# Single-residue changes in a nanobody designed against flavodoxin

Target, flavodoxin from Kiritimatiellota: MKTIIVYGSTTGTAEAVALDLAGAFSEVAVISAGEVAENDLMGVDLLILGASTWGTGDLQDDMDALLDQFSSWDVNVKTAAVFGVGDQFTYADTYVDGMADMAAALKNKAIEMVGTWSAEGYGHNASRAQAGDVFIGLALDQDNESDKTAGRIAEWAKQVMEEVGA

Starting nanobody, numbered sequentially along the chain: DVQLQESGGGSVQAGGSLTLSCTASGLNFKRYDLGWYRQAPGKERELIATISAKGRTYYKDSVQGRFIITRDNTGDNTKSTVTLQMNRLKPEDTAVYYCNTRDYYTGDETWGQGTRVTVSS

Nothing was measured in the laboratory: all structures and effects on binding are computed predictions.

## CDR contacts with target Y91 and the W54–D58 stretch

The first candidate carried R102Y in the binder's CDR3, where the arginine formed a hydrogen bond with target Y91. It ranked far worse than the starting design, which remained the incumbent. The variant could not be placed reliably on the target, so its contacts were unknown. A rigid tyrosine ring may be unable to reproduce the reach and hydrogen-bonding geometry of arginine.

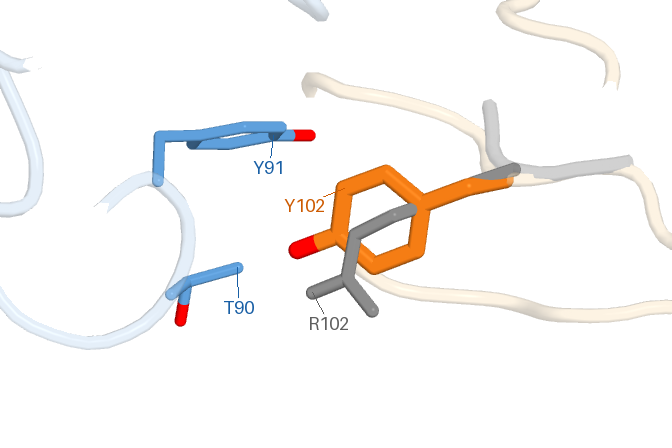
R102Y near target T90 and Y91, with the variant laid onto the earlier pose, the old side chain in gray, the new one in orange and target residues in blue. Here and below, any dashes link polar atoms that lie close in one sampled model; the text follows the consensus of the predictions, so the two can differ.

The change R56K altered a CDR2 arginine that lay against target G57 and hydrogen-bonded to its backbone. This arginine also formed salt bridges with target D58 and D101, while sitting near the like-charged target R128. The lysine version was predicted to destabilize the complex greatly, and no dependable binding mode emerged. Since lysine keeps the positive charge, the site probably also depends on the flat guanidinium group, which can donate hydrogen bonds in several directions.

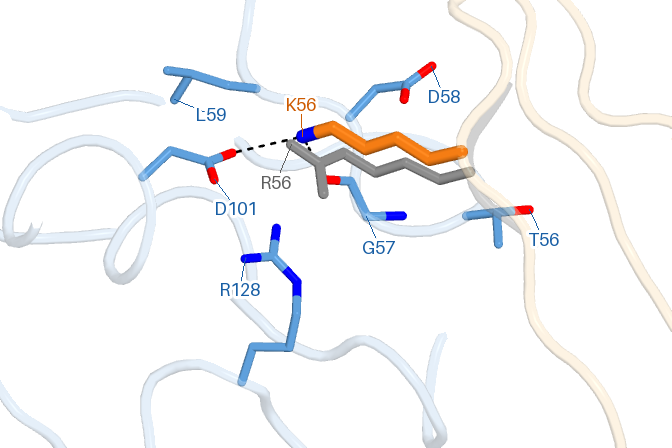
R56K in the binder, shown with target T56, G57, D58, L59, D101 and R128.

Y104M replaced a CDR3 tyrosine that rested against target W54, G55 and D58 and hydrogen-bonded to D58. This candidate ranked far below the incumbent, with its position on the target left uncertain. Methionine is hydrophobic but offers neither a flat ring to cover the loop nor a hydroxyl for the aspartate, and either loss could have mattered.

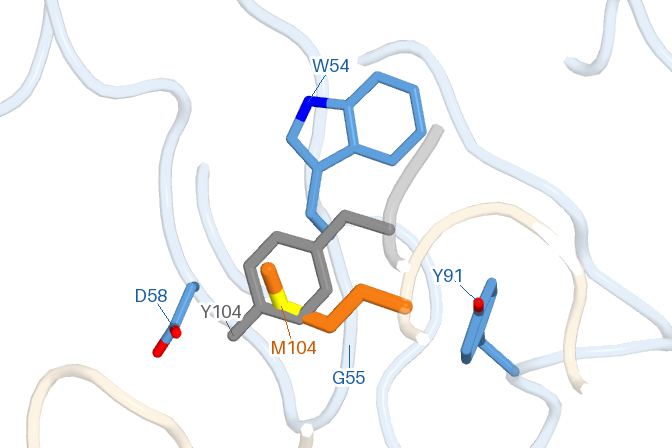
Y104M in the binder, shown with target W54, G55, D58 and Y91.

In CDR1, D33G removed an aspartate that contacted target G55 and T56 and formed hydrogen bonds with both the backbone and the side chain of T56. A large destabilization was predicted, and the model did not settle on a bound arrangement. Glycine has no side chain to accept those hydrogen bonds, which suggests that the aspartate helped to hold the target loop in register.

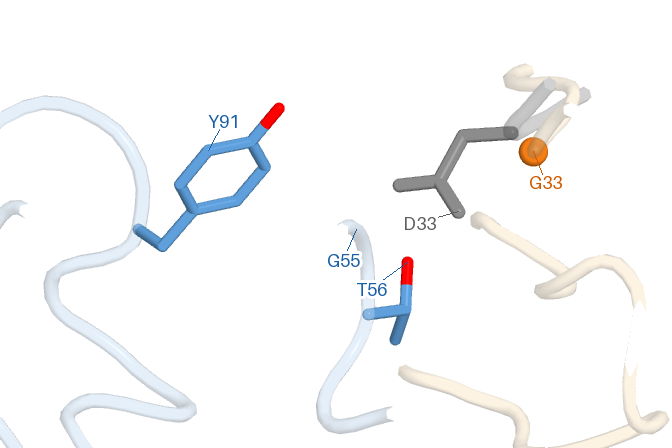
D33G laid onto the earlier pose, with target G55, T56 and Y91.

## CDR2 and CDR3 along the target loops

R102K returned to the CDR3 arginine that hydrogen-bonded to target Y91. The candidate ranked far worse and yielded no trustworthy complex. A long, positively charged side chain was therefore insufficient in the model. Taken with the tyrosine result, this pointed to a preference for the particular shape or hydrogen-bonding pattern of arginine.

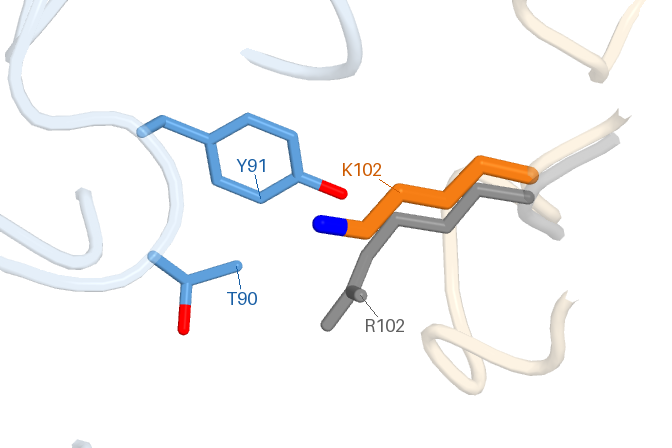
R102K in the binder, shown with target T90 and Y91.

A53P changed a CDR2 alanine that only grazed target D58. Proline was predicted to be strongly destabilizing, and the binder's placement became unreliable. So slight a contact does not explain the result, but the backbone might. Proline removes the amide hydrogen and restricts the chain, here between binder S52 and K54, both of which hydrogen-bonded to target D58.

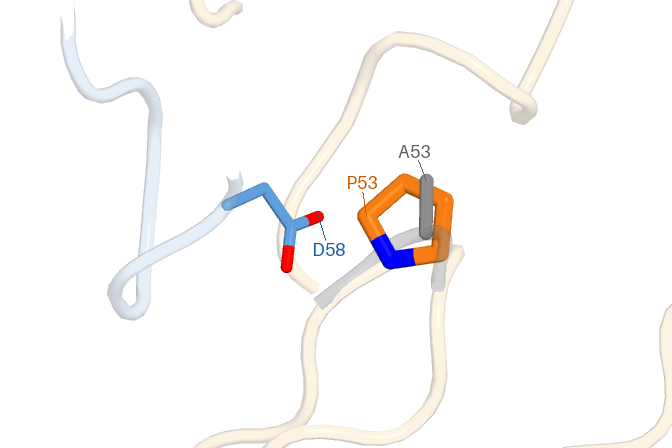
A53P in the binder, shown with target D58.

Y105F removed the hydroxyl from a CDR3 tyrosine that sat against target T10, T11 and W54. The candidate fell far behind the incumbent in rank and had no well-defined docking position. The contacts offered no clear explanation, because the tyrosine had shown no hydrogen bond to the target. Its polar tip may nevertheless suit the surroundings of the threonines better than a bare ring does.

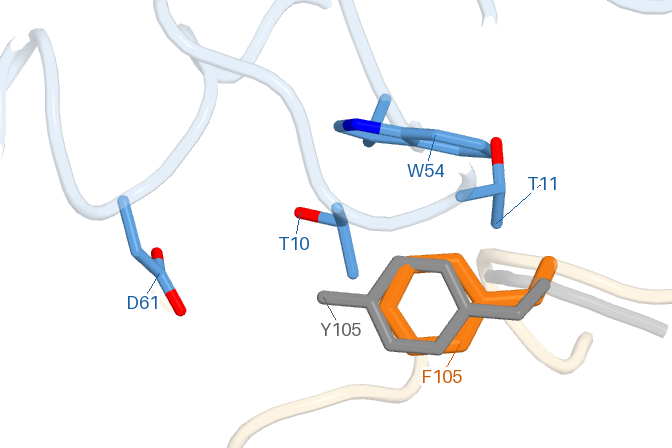
Y105F in the binder, shown with target T10, T11, W54 and D61.

The next change, S52K, concerned a CDR2 serine that touched target T56 and hydrogen-bonded to target D58. It was predicted to destabilize the complex severely, and no credible interface was obtained. Although a positive charge might seem suited to a nearby aspartate, serine made its contacts at short range. The much longer lysine probably could not fit into the same space.

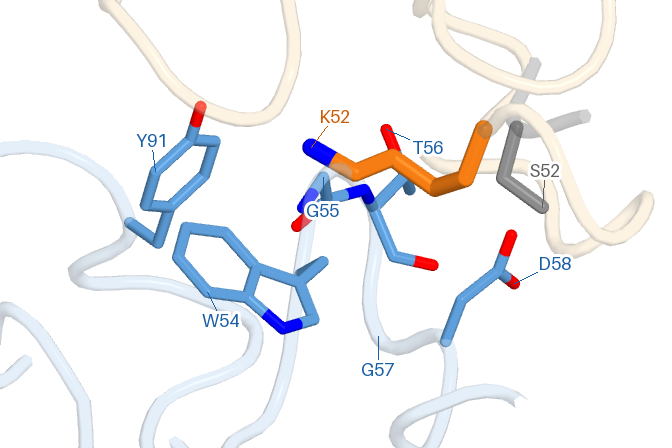
S52K laid onto the earlier pose, with target W54, G55, T56, G57, D58 and Y91.

## The end of CDR2 and the CDR1 loop

Y58L altered the binder tyrosine at the end of CDR2, which leaned against target D93. This candidate ranked better and became the incumbent, so L58 was carried forward. The leucine kept the contact with D93. The tyrosine had made no hydrogen bond to the target, and a smaller aliphatic side chain may have supplied the same contact with an easier fit. The contacts alone did not reveal the source of the gain.

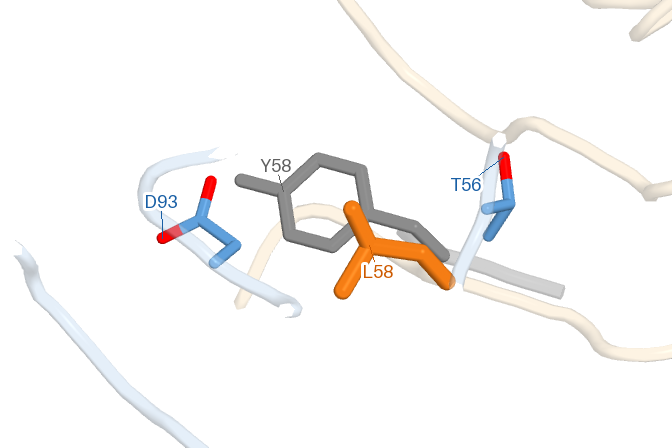
Y58L in the binder, shown with target T56 and D93.

On this background, D33N converted the CDR1 aspartate that touched target G55 and hydrogen-bonded to target T56 into its neutral amide. The candidate ranked far worse, and its binding mode could not be established. Asparagine is almost the same size, but it loses the charge and exchanges an accepting oxygen for a donating NH2 group. Together with the glycine result, this suggested that the position needed the strong hydrogen-bond acceptance of a carboxylate.

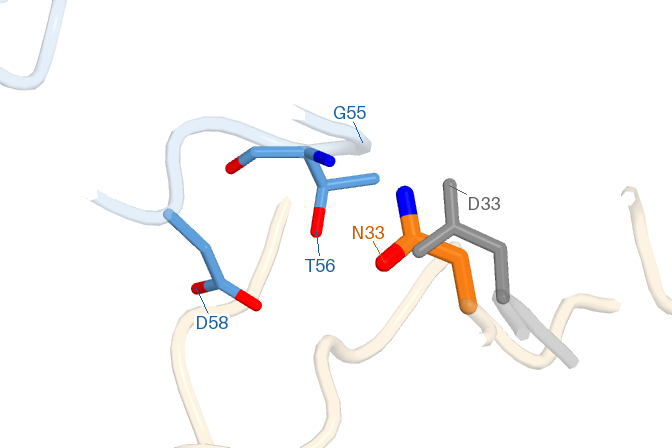
D33N in the binder, shown with target G55, T56 and D58.

F29S replaced a CDR1 phenylalanine that had no persistent contact with the target. The change was predicted to stabilize the complex greatly and joined L58 in the new incumbent. The serine did not engage the target either, but the backbone of binder A53 gained a hydrogen bond to target D58. The effect was presumably indirect: removing a bulky ring may have let CDR1 and the neighboring CDR2 settle differently. Whether the new hydrogen bond caused the improvement was unclear.

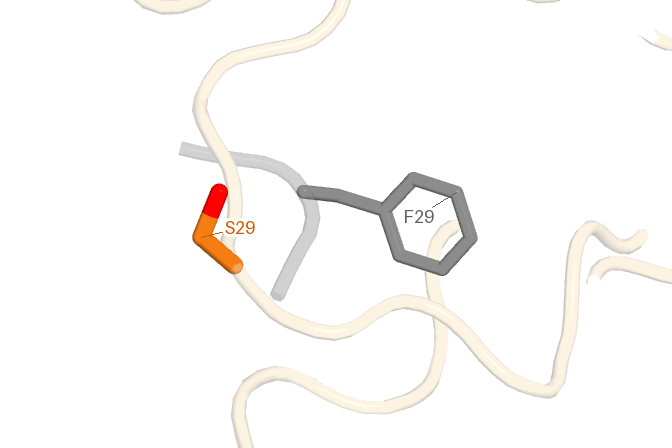
F29S with the old binder laid onto the new pose and no target residue near enough to be drawn.

## CDR3 beside target W54 and Y91

Y105W enlarged the CDR3 ring that, in the current incumbent, lay against target T10 and W54. The candidate ranked far worse, with no reliable placement on the target. The larger indole may have fitted poorly, and it also lacks the tyrosine hydroxyl. With phenylalanine already disfavored, aromatic character alone did not appear sufficient here.

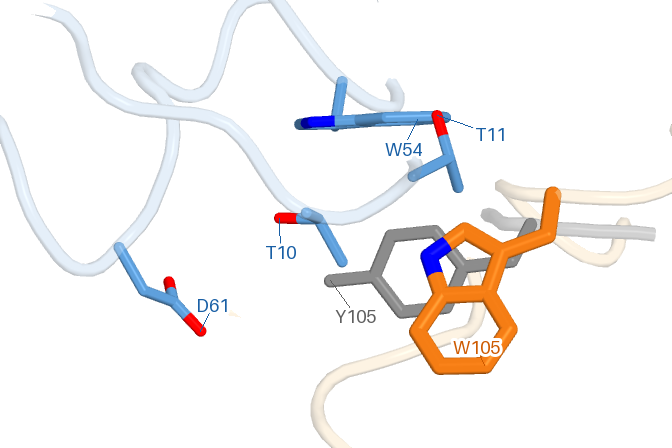
Y105W in the binder, shown with target T10, T11, W54 and D61.

R102Y was then evaluated on the background containing S29 and L58, where the CDR3 arginine only brushed target T90 and Y91. The prediction was again a large destabilization, and the bound arrangement was unresolved. Such light contact did not account for the penalty. The arginine may also support the shape of CDR3, in which case its earlier hydrogen bond to Y91 was only part of its role.

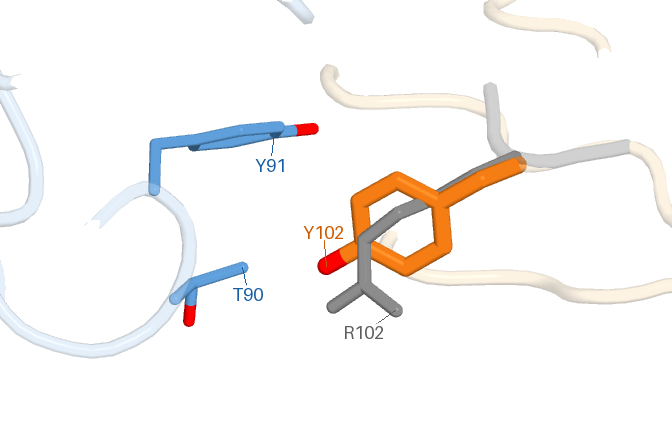
R102Y laid onto the incumbent's pose, with target T90 and Y91.

Y104K put a positive charge in place of the CDR3 tyrosine that covered target W54, G55 and D58 and hydrogen-bonded to D58. It ranked far below the incumbent. The lysine gave up those contacts and formed a salt bridge with target D61, while binder R31 lost its own salt bridge to that residue. Binder D33 and S52 no longer fitted closely against target T56, and D33 came near the like-charged target D58. The new ion pair thus seemed merely to replace an existing one, at the cost of the fit around the central loop.

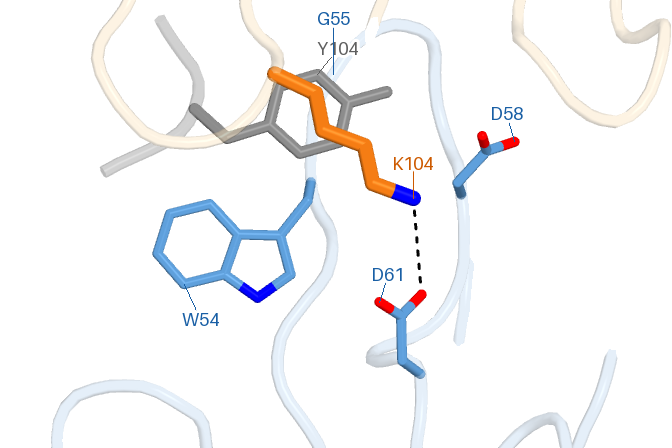
Y104K in the binder, shown with target W54, G55, D58 and D61.

Y104I exchanged the same tyrosine, with its ring contacts and its hydrogen bond to target D58, for a branched aliphatic residue. This too was predicted to be highly destabilizing, and the model found no convincing complex. Methionine, lysine and isoleucine all lack both the ring and the hydroxyl. Their shared outcome suggested a need for tyrosine's chemistry but did not show which feature mattered more.

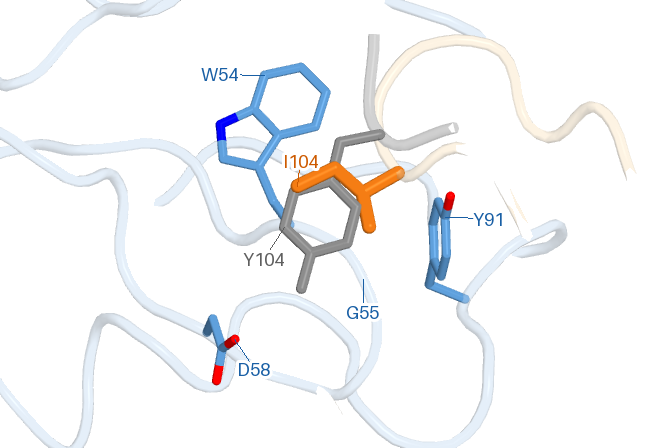
Y104I in the binder, shown with target W54, G55, D58 and Y91.

## CDR1 and CDR2 around target T56 and G57

D33Y introduced an aromatic residue at the CDR1 aspartate that contacted target G55 and hydrogen-bonded to target T56. The candidate ranked far worse and could not be positioned with any certainty. The ring may have crowded the loop, although bulk could not explain the glycine and asparagine results. Loss of the compact carboxylate was the simplest explanation for all three.

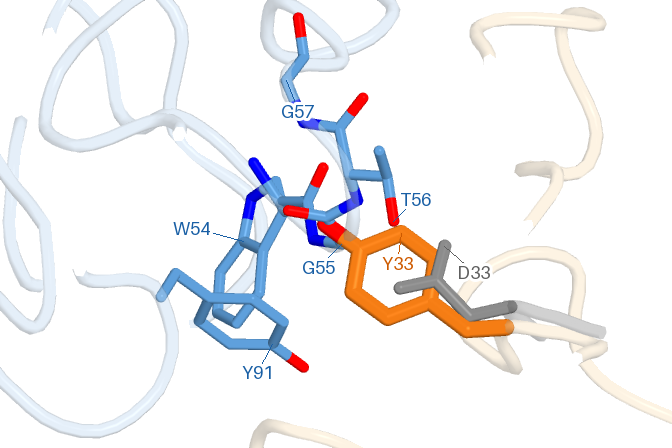
D33Y laid onto the earlier pose, with target W54, G55, T56, G57 and Y91.

T57I changed a CDR2 threonine that made only glancing contact with target T56. It was predicted to stabilize the complex, and the candidate became the incumbent, retaining S29 and L58. The isoleucine was just as marginal a contact, and the backbone hydrogen bond from binder A53 to target D58 disappeared. The contacts therefore did not explain the gain. Isoleucine keeps threonine's β-branching while adding hydrophobic surface, which may have favored the local structure of the binder.

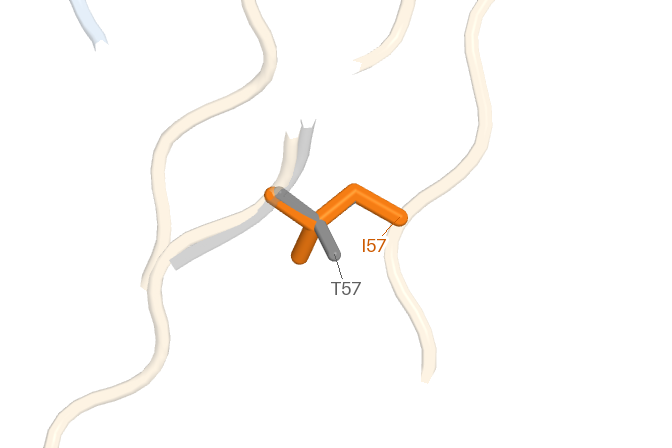
T57I in the binder, with no target residue close enough to be drawn.

R56H replaced the CDR2 arginine that contacted and hydrogen-bonded to target G57, bridged to target D58 and D101, and lay near target R128. The candidate ranked worse, and the incumbent was kept. Histidine preserved the interactions with G57, hydrogen-bonded to D58 and rested against R128 without the like-charge pairing. Binder A53 also regained its hydrogen bond to D58, but the salt bridges at position 56 were lost, which probably outweighed these benefits. Set beside lysine, which kept the charge, the result suggested that arginine was favored for combining charge with a planar hydrogen-bond donor.

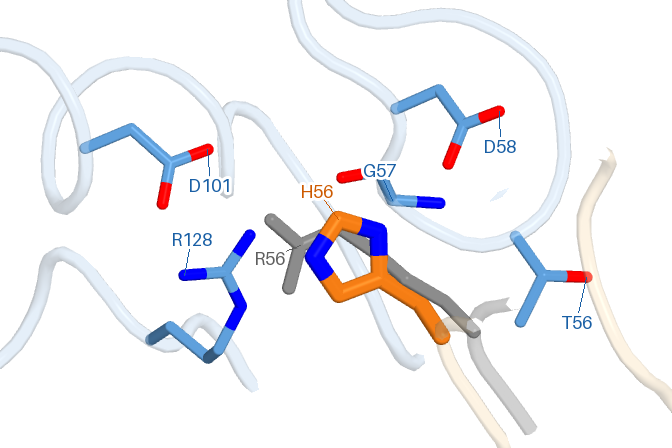
R56H in the binder, shown with target T56, G57, D58, D101 and R128.

## The interface as a whole

The best design combined F29S, T57I and Y58L. It ranked far better than the starting nanobody, and its interface was predicted with confidence.

Final nanobody: DVQLQESGGGSVQAGGSLTLSCTASGLNSKRYDLGWYRQAPGKERELIATISAKGRILYKDSVQGRFIITRDNTGDNTKSTVTLQMNRLKPEDTAVYYCNTRDYYTGDETWGQGTRVTVSS

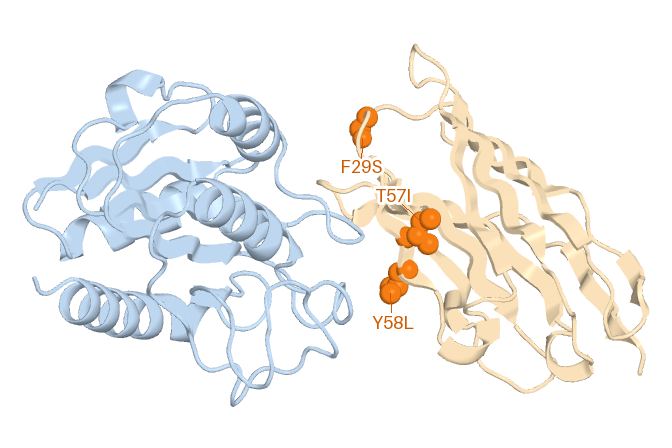
The final complex, with the target in pale blue, the binder in pale orange and side chains that differ from the start as orange spheres.

The predictions favored a binder that grips the target's W54–D58 loop with precisely matched polar groups. Target T56 was held by hydrogen bonds from binder D33, T50 and, in the neighboring D58 position of the target, S52. A carboxylate was preferred at binder position 33, and the small S52 and A53 were preferred over lysine and proline, respectively. The target's acidic residues were met by positive side chains: binder R56 paired with D58 and D101, K54 with D61 and D64, and R31 with D61. R31, T50 and K54 were never varied, so their importance rests on modelled contacts alone.

In CDR3, the model favored tyrosine at position 104, covering target W54 and G55 and hydrogen-bonding to D58. It also favored tyrosine at 105, against target T10, T11 and W54, and arginine at 102, beside target Y91. The predicted gains came at or beyond the edge of the interface, from serine at binder position 29 and aliphatic residues at 57 and 58.

The predictions argue against adding bulk or proline next to the target's central loop, and against trading established contacts for a new salt bridge. They also discourage treating similar residues as interchangeable at the main contacts, where arginine to lysine, aspartate to asparagine and tyrosine to phenylalanine were each predicted to destabilize the complex greatly.